# Antibody recognition of holo-[acyl-carrier-protein] synthase

The target was a holo-[acyl-carrier-protein] synthase from the Terrabacteria group, an enzyme that attaches phosphopantetheine to acyl carrier protein. Its site combined strands, loops and helices, and the binder was an antibody Fv. All structures and outcomes were predicted by computation, and none was measured.

Target sequence: MEVGIDVIEIDRIQQTLERFGDRFLRRVYTERERERYGRRPAELAARFAAKEAVMKALGTGVRGIRWRDIEVLPNRRGKPIVVLHDTAAARAAHLGLTHFSISLTHSRSVAMAVVVATKRAPMDGEADGS

Starting design: VH: QVQLQESGPGLVKPSETLSLTCTVSGFSVKDYVWHWVRQAPGKGLEWLGVISFNNDPAYNTPFTSRLTISVDTSKNQFSLKLSSVTAADTAVYYCARSDSSAFDHWGQGTLVTVSS VL: EIVLTQSPDFQSVTPKEKVTITCRASQSVIYALHWYQQKPDQSPKLLIKHASTLESGIPSRFSGSGSGTDFTLTINSLEAEDAATYYCQQQFGLPATFGQGTKLEIK

This is the structural model for those sequences.
């Protein structure tokens, strides 16, 4: 079981949006995230914190994993779901992490995310009990 | 217009190395993640491997010992070398770009035949 | 490795009919499943990304649905130009994998 947590000031995201605009959004967020949250700084901040929390759970930070390879979107019931792409998916598979649970929240000034990553079953070559 | 184009020899002798280059135009190779996929005649698609702009590859398991994928950012190209080829490696080889795990752009493909 | 199994392998269909192709994943890929069309002697073309999102430039008669392990590609009114082989693909985990393909022919 791996855990990540992150907190970020919403004003920091707002200031970054003001300075860099669309370039920041395309660097950090997928097309689907930008369509849904691109004009909502608090939601962008929560997803930024979520991506950092996932990177912490994967144990790599941003090295070799792009921000937009970690996607956070609601399911049909509005629950945030993590989907990993490309290099992030490769890292998770290497670690045998198959399920990511996430919770997001924000106040007026800060956004926070918690990620719990778990194994559903032992992976070949990584666990003693495989 | 975004284009990917495979280039390289169409005929390779058994036991030698297959070498292909994908030239990217319209986009910087630094901005996306790049893949090689092949298709044996009359068969389905087989993923070979991926490389990021950091020249950090990952390979499909059967190919780990024979496959090298690399990127050259100065030429806006990425390449494939597959060593010790046999007739089973005869296929159309595609280069492809991915974004959010979907392959949204493909080269036109190049047939490589492994034969004496 | 995540195995994708398509059904049917082959289908001969009448123009203007509705066609449904299924893809089953051996484990959940959530919504990270994509559909491609490949015509003879051509490279694959992305149709549907992330289970249900239509790629820009693809006719609206194509649609996708599903999540988890069970996914469907639908062609609501088949046209002659839709005769092709269709593949599902995932990169939720590496290695990336494709279904075995579904060939559609026109009666």
């Amino acid at each position: 079981m791996e855990v990540g947590i992150d907190v970020i000031e919403i004003d920091r995201i707002q200031q970054t949006l003001e300075r860099f605009g669309d370039r920041f959004l395309r660097r950090v967020y997928t097309e689907r995230e930008r369509e849904r949250y691109g004009r909502r700084p608090a939601e962008l901040a929560a997803r930024f914190a979520a991506k950092e929390a996932v990177m912490k759970a994967l144990g790599t930070g941003v090295r070799g994993i792009r921000w937009r390879d970690i996607e956070v979107l609601p399911n049909r019931r509005g629950k945030p779901i993590v989907v990993l792409h490309d290099t992030a998916a490769a890292r998770a598979a290497h670690l045998g992490l198959t399920h990511f649970s996430i919770s997001l929240t924000h106040s007026r000034s800060v956004a926070m995310a918690v990620v719990v990553a778990t194994k559903r079953a032992p992976m070949d070559g990584e666990a003693d009990g495989s | 217009q975004v284009q990917l184009q495979e280039s390289g020899p169409g005929l390779v002798k058994p036991s030698e190395t297959l070498s292909l280059t994908c030239t990217v135009s319209g986009f910087s190779v630094k901005d996306y993640v790049w893949h090689w996929v092949r298709q044996a005649p009359g068969k389905g698609l087989e993923w070979l491997g991926v490389i990021s702009f950091n020249n950090d590859p990952a390979y499909n398991t059967p190919f780990t010992s024979r496959l090298t994928i690399s990127v050259d950012t100065s030429k806006n190209q990425f390449s494939l070398k597959l060593s010790s080829v046999t007739a089973a490696d005869t296929a159309v080889y595609y280069c492809a770009r991915s974004d959010s795990s979907a392959f949204d752009h493909w080269g036109q493909g190049t047939l490589v035949t492994v034969s004496s | 490795e995540i195995v994708l199994t398509q059904s049917p392998d082959f289908q001969s269909v009448t123009p203007k009919e509705k066609v449904t192709i299924t893809c089953r994943a051996s484990q959940s890929v959530i919504y990270a499943l994509h559909w491609y069309q490949q015509k003879p002697d051509q490279s694959p073309k992305l149709l549907i990304k992330h289970a249900s999102t239509l790629e820009s430039g693809i006719p609206s008669r194509f649609s996708g649905s599903g999540s988890g392990t069970d996914f469907t590609l639908t062609i609501n009114s088949l046209e002659a130009e839709d005769a092709a082989t269709y593949y599902c693909q995932q990169q939720f985990g590496l290695p990336a994998t494709f279904g075995q393909g579904t060939k559609l022919e026109i009666k």

The prefixes H: and L: mark the binder's heavy and light chains, target residues carry no prefix, and numbering is sequential along each chain. Initially, CDR-H3 engaged His85 and Asp86 in a target loop, while CDR-L1 lay against the nonpolar strand residues Leu73, Ile81 and Val83.

## 1. L:Tyr31 to Phe

The predicted affinity conferred by L:Tyr31 to Phe trailed far behind that of the starting design. The CDR-L1 tyrosine had rested against Arg32, Leu73 and Val83, whereas the variant could not be placed reliably. Only a hydroxyl was removed, and the contacts did not explain its importance.

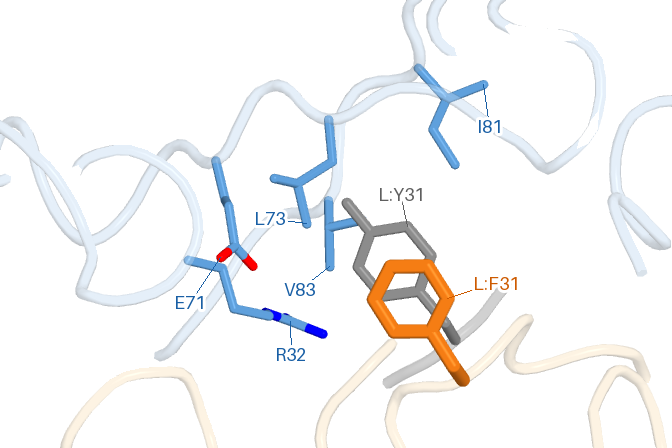
L:Tyr31 to Phe, with the old side chain gray, the new one orange, and target residues including Arg32, Leu73 and Val83 blue. Here and below, any dashes link polar atoms that lie close in one sampled model; the description keeps to bonds found in a majority of the models.

## 2. L:Leu94 to Asp

When the binder carried L:Leu94 to Asp, its computed affinity fell sharply. The CDR-L3 leucine had covered Ala90 on a target helix, and with aspartate no dependable complex emerged. An alanine surface probably offered nothing to repay the desolvation of a carboxylate.

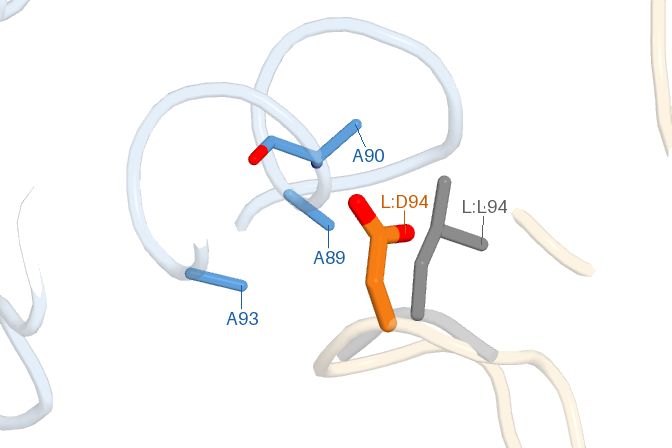
L:Leu94 to Asp, laid onto the earlier pose beside Ala89, Ala90 and Ala93.

## 3. H:Tyr32 to Phe

The computed verdict on H:Tyr32 to Phe was roughly steady binding. Both rings only grazed Arg66 from CDR-H1, suggesting that this hydroxyl contributed little. The tyrosine was retained.

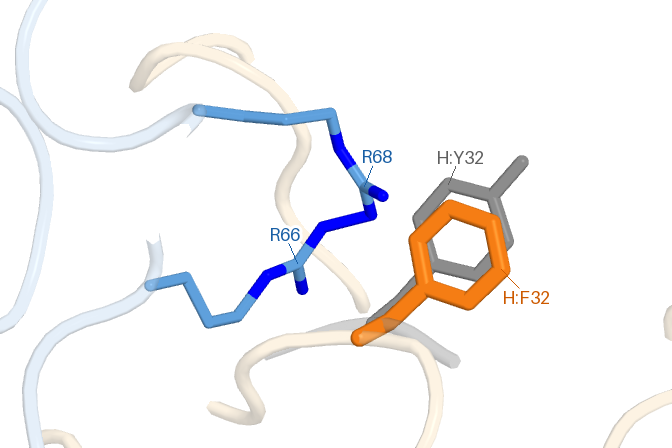
H:Tyr32 to Phe, with Arg66 and Arg68.

## 4. H:Ser98 to Trp

In the model, H:Ser98 to Trp greatly weakened the interface. The CDR-H3 serine had hydrogen-bonded to Asp86, while the variant had no well-defined binding mode. A bulky indole probably could not fit where the small hydroxyl had sat.

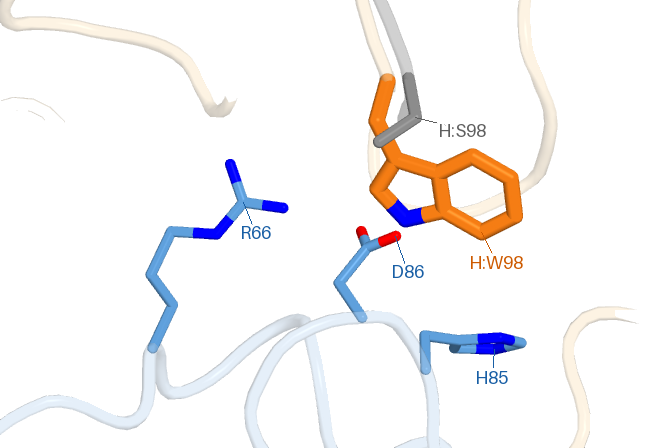
H:Ser98 to Trp, laid onto the earlier pose beside Arg66, His85 and Asp86.

## 5. L:Gln91 to Leu

The L:Gln91 to Leu variant looked, in prediction, neither better nor worse than the running best. In CDR-L3, a hydrogen bond to the Asp86 backbone gave way to glancing contacts with Leu84, Asp86 and Ala89, and H:Phe53 left Arg66. The bond appeared dispensable, but leucine was not adopted.

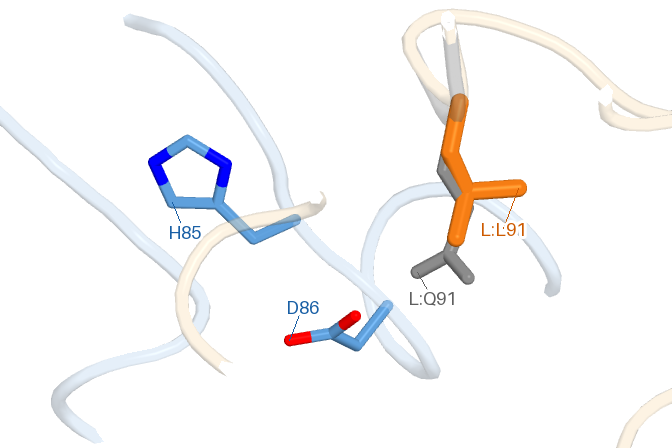
L:Gln91 to Leu, with His85 and Asp86.

## 6. H:Val33 to Ile

For H:Val33 to Ile, predicted binding deteriorated severely relative to the running best. The CDR-H1 valine had sat against Asp86, and with isoleucine the antibody's placement became uncertain. Such sensitivity to one added carbon suggested a tightly confined position.

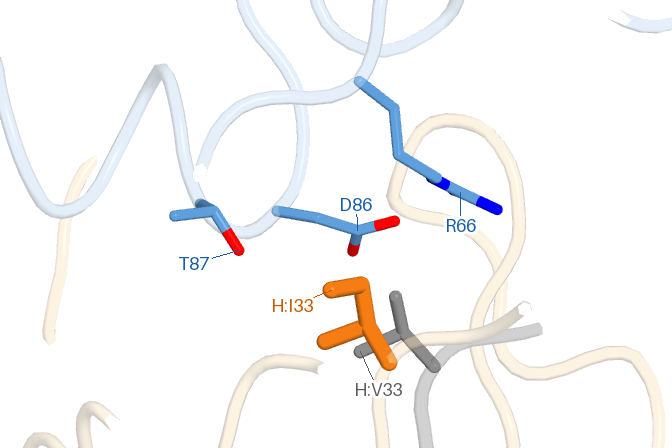
H:Val33 to Ile, with Arg66, Asp86 and Thr87.

## 7. H:Asn55 to Gly

The predicted affinity conferred by H:Asn55 to Gly exceeded that of the running best, and the substitution was carried forward. Neither CDR-H2 residue touched the target consistently. Elsewhere, H:Val33 gained Thr87, H:Phe53 left Arg66, and backbone-mediated hydrogen bonds were lost between H:Ser100 and His85 and between L:Gln91 and Asp86. Glycine may have eased the loop's conformation, although the contacts alone did not explain the gain.

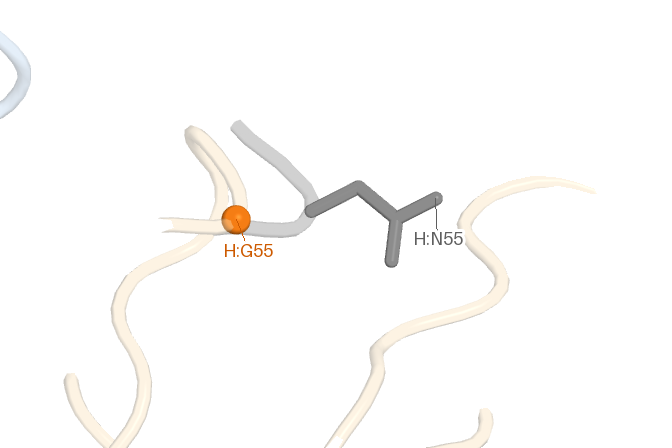
H:Asn55 to Gly, with no target residue close enough to show.

## 8. L:Gln91 to Ser

When the binder carried L:Gln91 to Ser, its expected affinity held about steady. Glutamine still made a hydrogen bond to Asp86 in the running best, whereas serine merely brushed Leu84. As with leucine, the bond seemed to add little, though glutamine stayed.

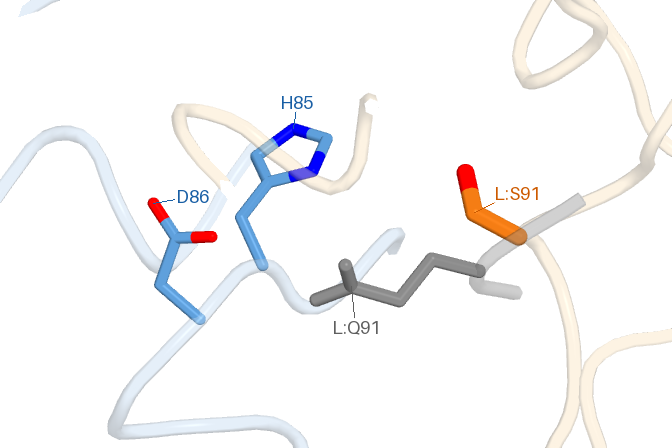
L:Gln91 to Ser, with His85 and Asp86.

## 9. L:Tyr31 to Lys

The computed verdict on L:Tyr31 to Lys was much poorer binding. Tyrosine had contacted Arg32, Leu73 and Val83 and, by now, hydrogen-bonded to Glu71; lysine lay against Ser130 instead. L:Phe92 lost Val83 and the H:Ser100 backbone lost its bond to Asp86, although L:Gln91 regained the Asp86 backbone. A flexible cation was probably a poor replacement for a ring beside arginine and nonpolar residues.

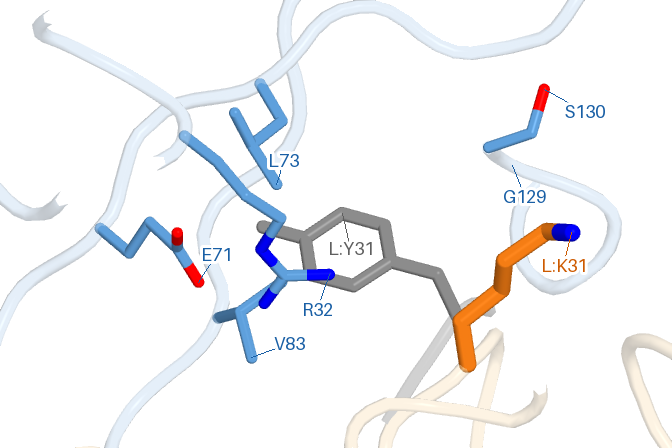
L:Tyr31 to Lys, with Arg32, Glu71, Leu73, Val83 and Ser130.

## 10. H:Asp56 to Val

In the model, H:Asp56 to Val left the strength of the interface essentially intact. Neither residue made a lasting target contact from CDR-H2. H:Ser100, L:Ile30 and L:Gln91 gained contacts with His85, Val83 and Asp86, respectively, without evident benefit, and aspartate remained.

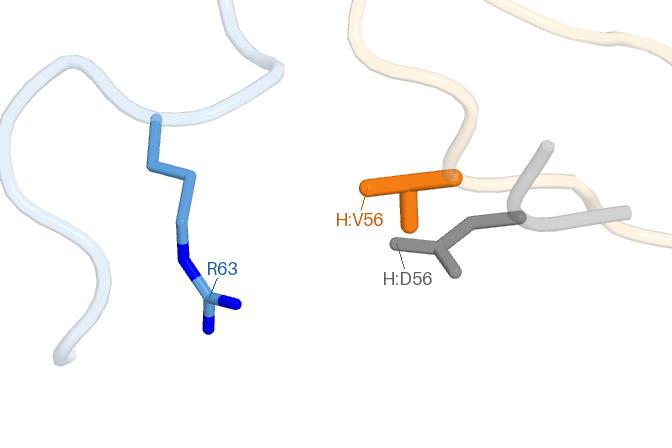
H:Asp56 to Val, with Arg63.

## 11. L:Ser28 to Ala

The L:Ser28 to Ala variant looked much like the running best in predicted binding. This CDR-L1 position traded a hydrogen bond to Asp128 for a faint touch on Ala127, and H:Val33 lost Thr87. The target's C-terminal tail may have been too mobile to anchor the binder. Serine was kept.

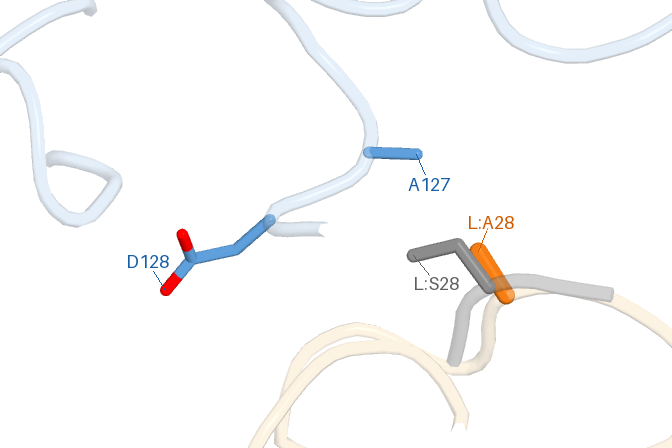
L:Ser28 to Ala, with Ala127 and Asp128.

## 12. L:Ser28 to Thr

For L:Ser28 to Thr, computed binding persisted nearly unchanged. Threonine leaned on Pro122 instead of bonding to Asp128, again suggesting that the choice of tail contact mattered little. It was not carried forward.

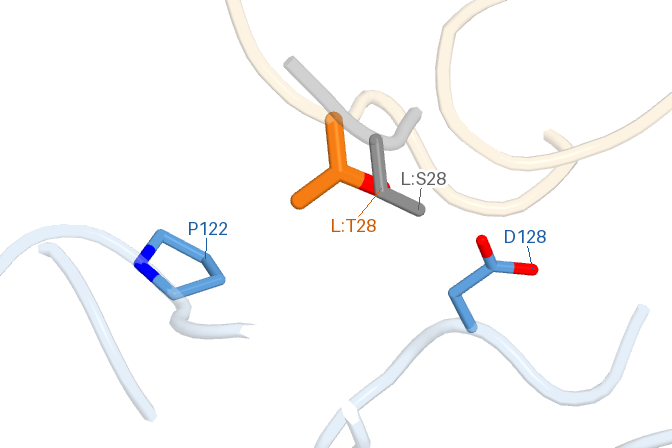
L:Ser28 to Thr, with Pro122 and Asp128.

## 13. L:Gln27 to Tyr

The predicted affinity conferred by L:Gln27 to Tyr roughly equalled that of the running best. The CDR-L1 glutamine had no regular partner, whereas tyrosine reached Pro122. H:Asp31, H:Val33 and L:Gln91 added contacts with Arg68, Arg66 and Asp86, respectively, while H:Ser100 lost its backbone bond to Asp86. The exchange brought no clear advantage, and glutamine stayed.

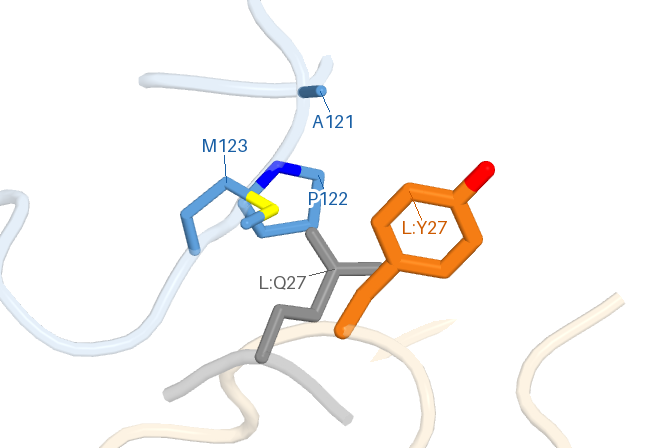
L:Gln27 to Tyr, with Ala121, Pro122 and Met123.

## 14. H:Pro57 to Thr

When the binder carried H:Pro57 to Thr, its predicted affinity rose greatly, making this the running best. Proline had made no stable contact, and threonine only skimmed Ala90 and His94. Their CDR-H2 neighbours, however, settled onto the helix, H:Phe53 against Thr87 and H:Asp56 against Ala90 and Arg91. Meanwhile, H:Ser100 lost its packing with His85, and L:Tyr31 released Glu71. Removing proline's backbone constraint plausibly let the loop fit the helix.

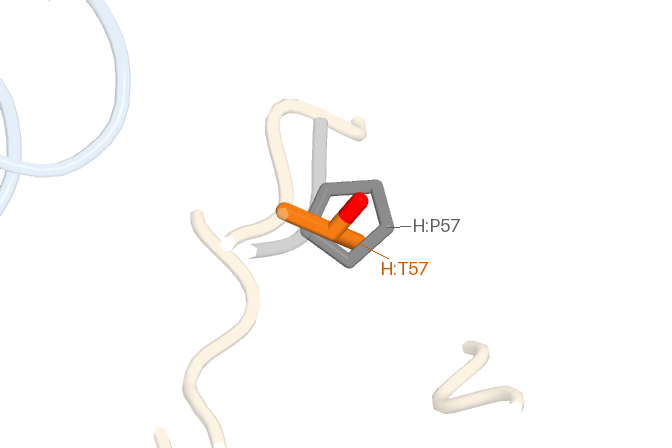
H:Pro57 to Thr, with the old binder laid onto the new pose and no target residue close enough to show.

## 15. L:Tyr31 to Asp

The computed verdict on L:Tyr31 to Asp was weaker binding. Aspartate formed a salt bridge with Arg32, against which tyrosine had rested. Charge pairing apparently could not replace the phenol, and the three substitutions here together suggested that both ring and hydroxyl mattered.

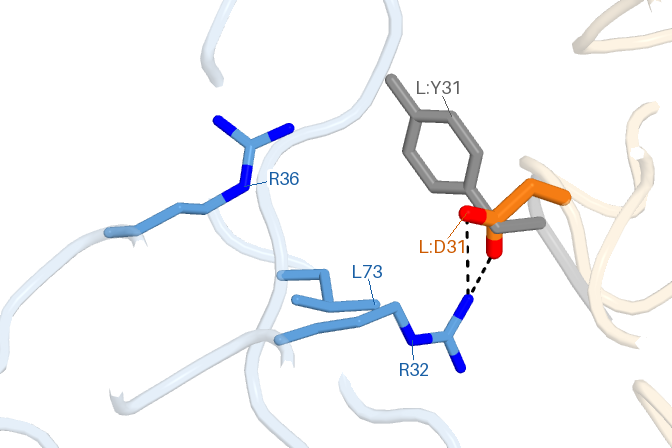
L:Tyr31 to Asp, with Arg32, Arg36 and Leu73.

## 16. H:Asp56 to Asn

In the model, H:Asp56 to Asn left the interface about as strong as before. Asparagine preserved the packing against Ala90, Arg91 and His94 and replaced the Arg91 salt bridge with a hydrogen bond, while H:Phe53 lost Thr87. The charge seemed inessential, but aspartate was retained.

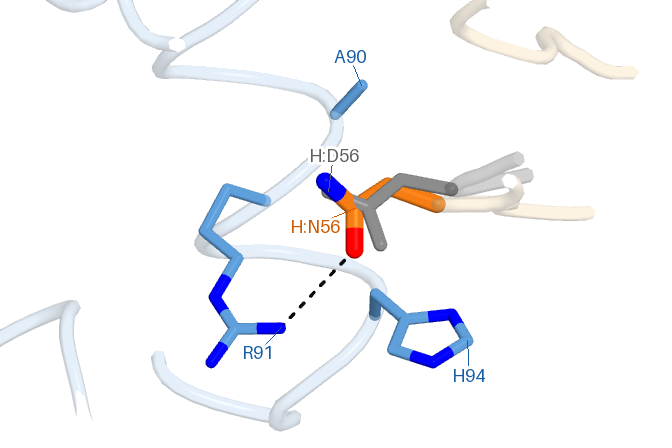
H:Asp56 to Asn, with Ala90, Arg91 and His94.

## 17. L:Ile30 to Phe

The L:Ile30 to Phe variant looked, in prediction, like a better binder than the running best, and replaced it. Isoleucine had reached only Ile81 from CDR-L1, whereas phenylalanine spanned Leu73, Pro74, Asn75, Ile81 and Val83. The broad ring probably covered this largely nonpolar strand surface more completely.

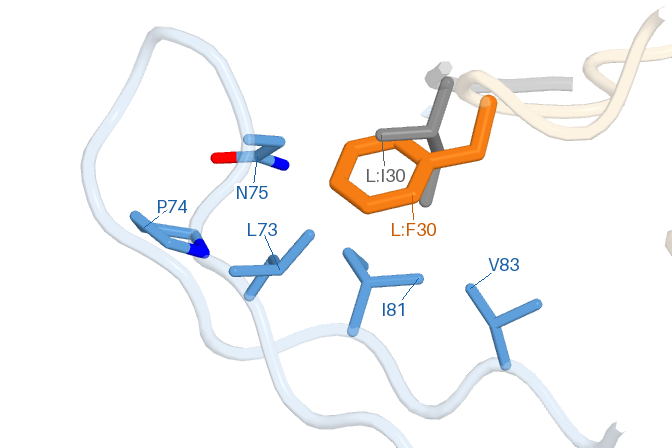
L:Ile30 to Phe, with Leu73, Pro74, Asn75, Ile81 and Val83.

## The resulting design and the target's preferences

The overall best combined H:Asn55 to Gly, H:Pro57 to Thr and L:Ile30 to Phe. It was predicted to bind far better than the starting design, through a confidently modelled interface.

Final design: VH: QVQLQESGPGLVKPSETLSLTCTVSGFSVKDYVWHWVRQAPGKGLEWLGVISFNGDTAYNTPFTSRLTISVDTSKNQFSLKLSSVTAADTAVYYCARSDSSAFDHWGQGTLVTVSS VL: EIVLTQSPDFQSVTPKEKVTITCRASQSVFYALHWYQQKPDQSPKLLIKHASTLESGIPSRFSGSGSGTDFTLTINSLEAEDAATYYCQQQFGLPATFGQGTKLEIK

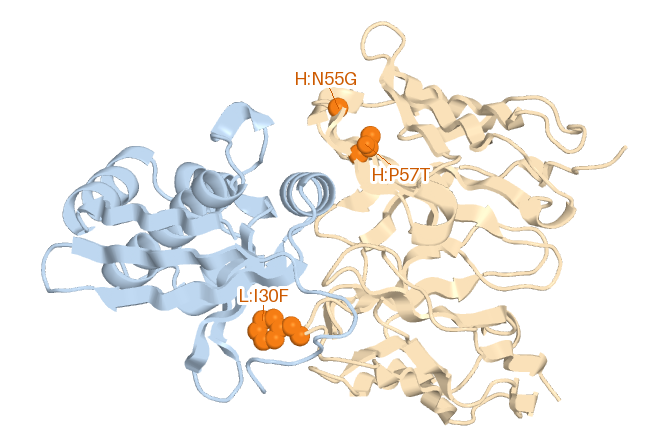
The final complex, with the target pale blue, the binder pale orange and the side chains that differ from the start as orange spheres.

At the target's His85 and Asp86, the predictions favored compact side chains: valine at H:33 and hydrogen-bonding serine at H:98, accompanied by the untested H:Ser100 and H:Ser101. They favored phenylalanine at L:30 over the strands, tyrosine at L:31, and nonpolar leucine at L:94, which finally lay against Ala89 and Ala93. In CDR-H2, they favored glycine at H:55 and threonine over proline at H:57, with either aspartate or asparagine at H:56 meeting Arg91.

The predictions argued against added bulk at H:33 or H:98, a carboxylate at L:94, and replacement of L:Tyr31, even by a residue that formed a salt bridge. They were largely indifferent to the substitutions at H:32 and L:91, and to those facing the target's tail.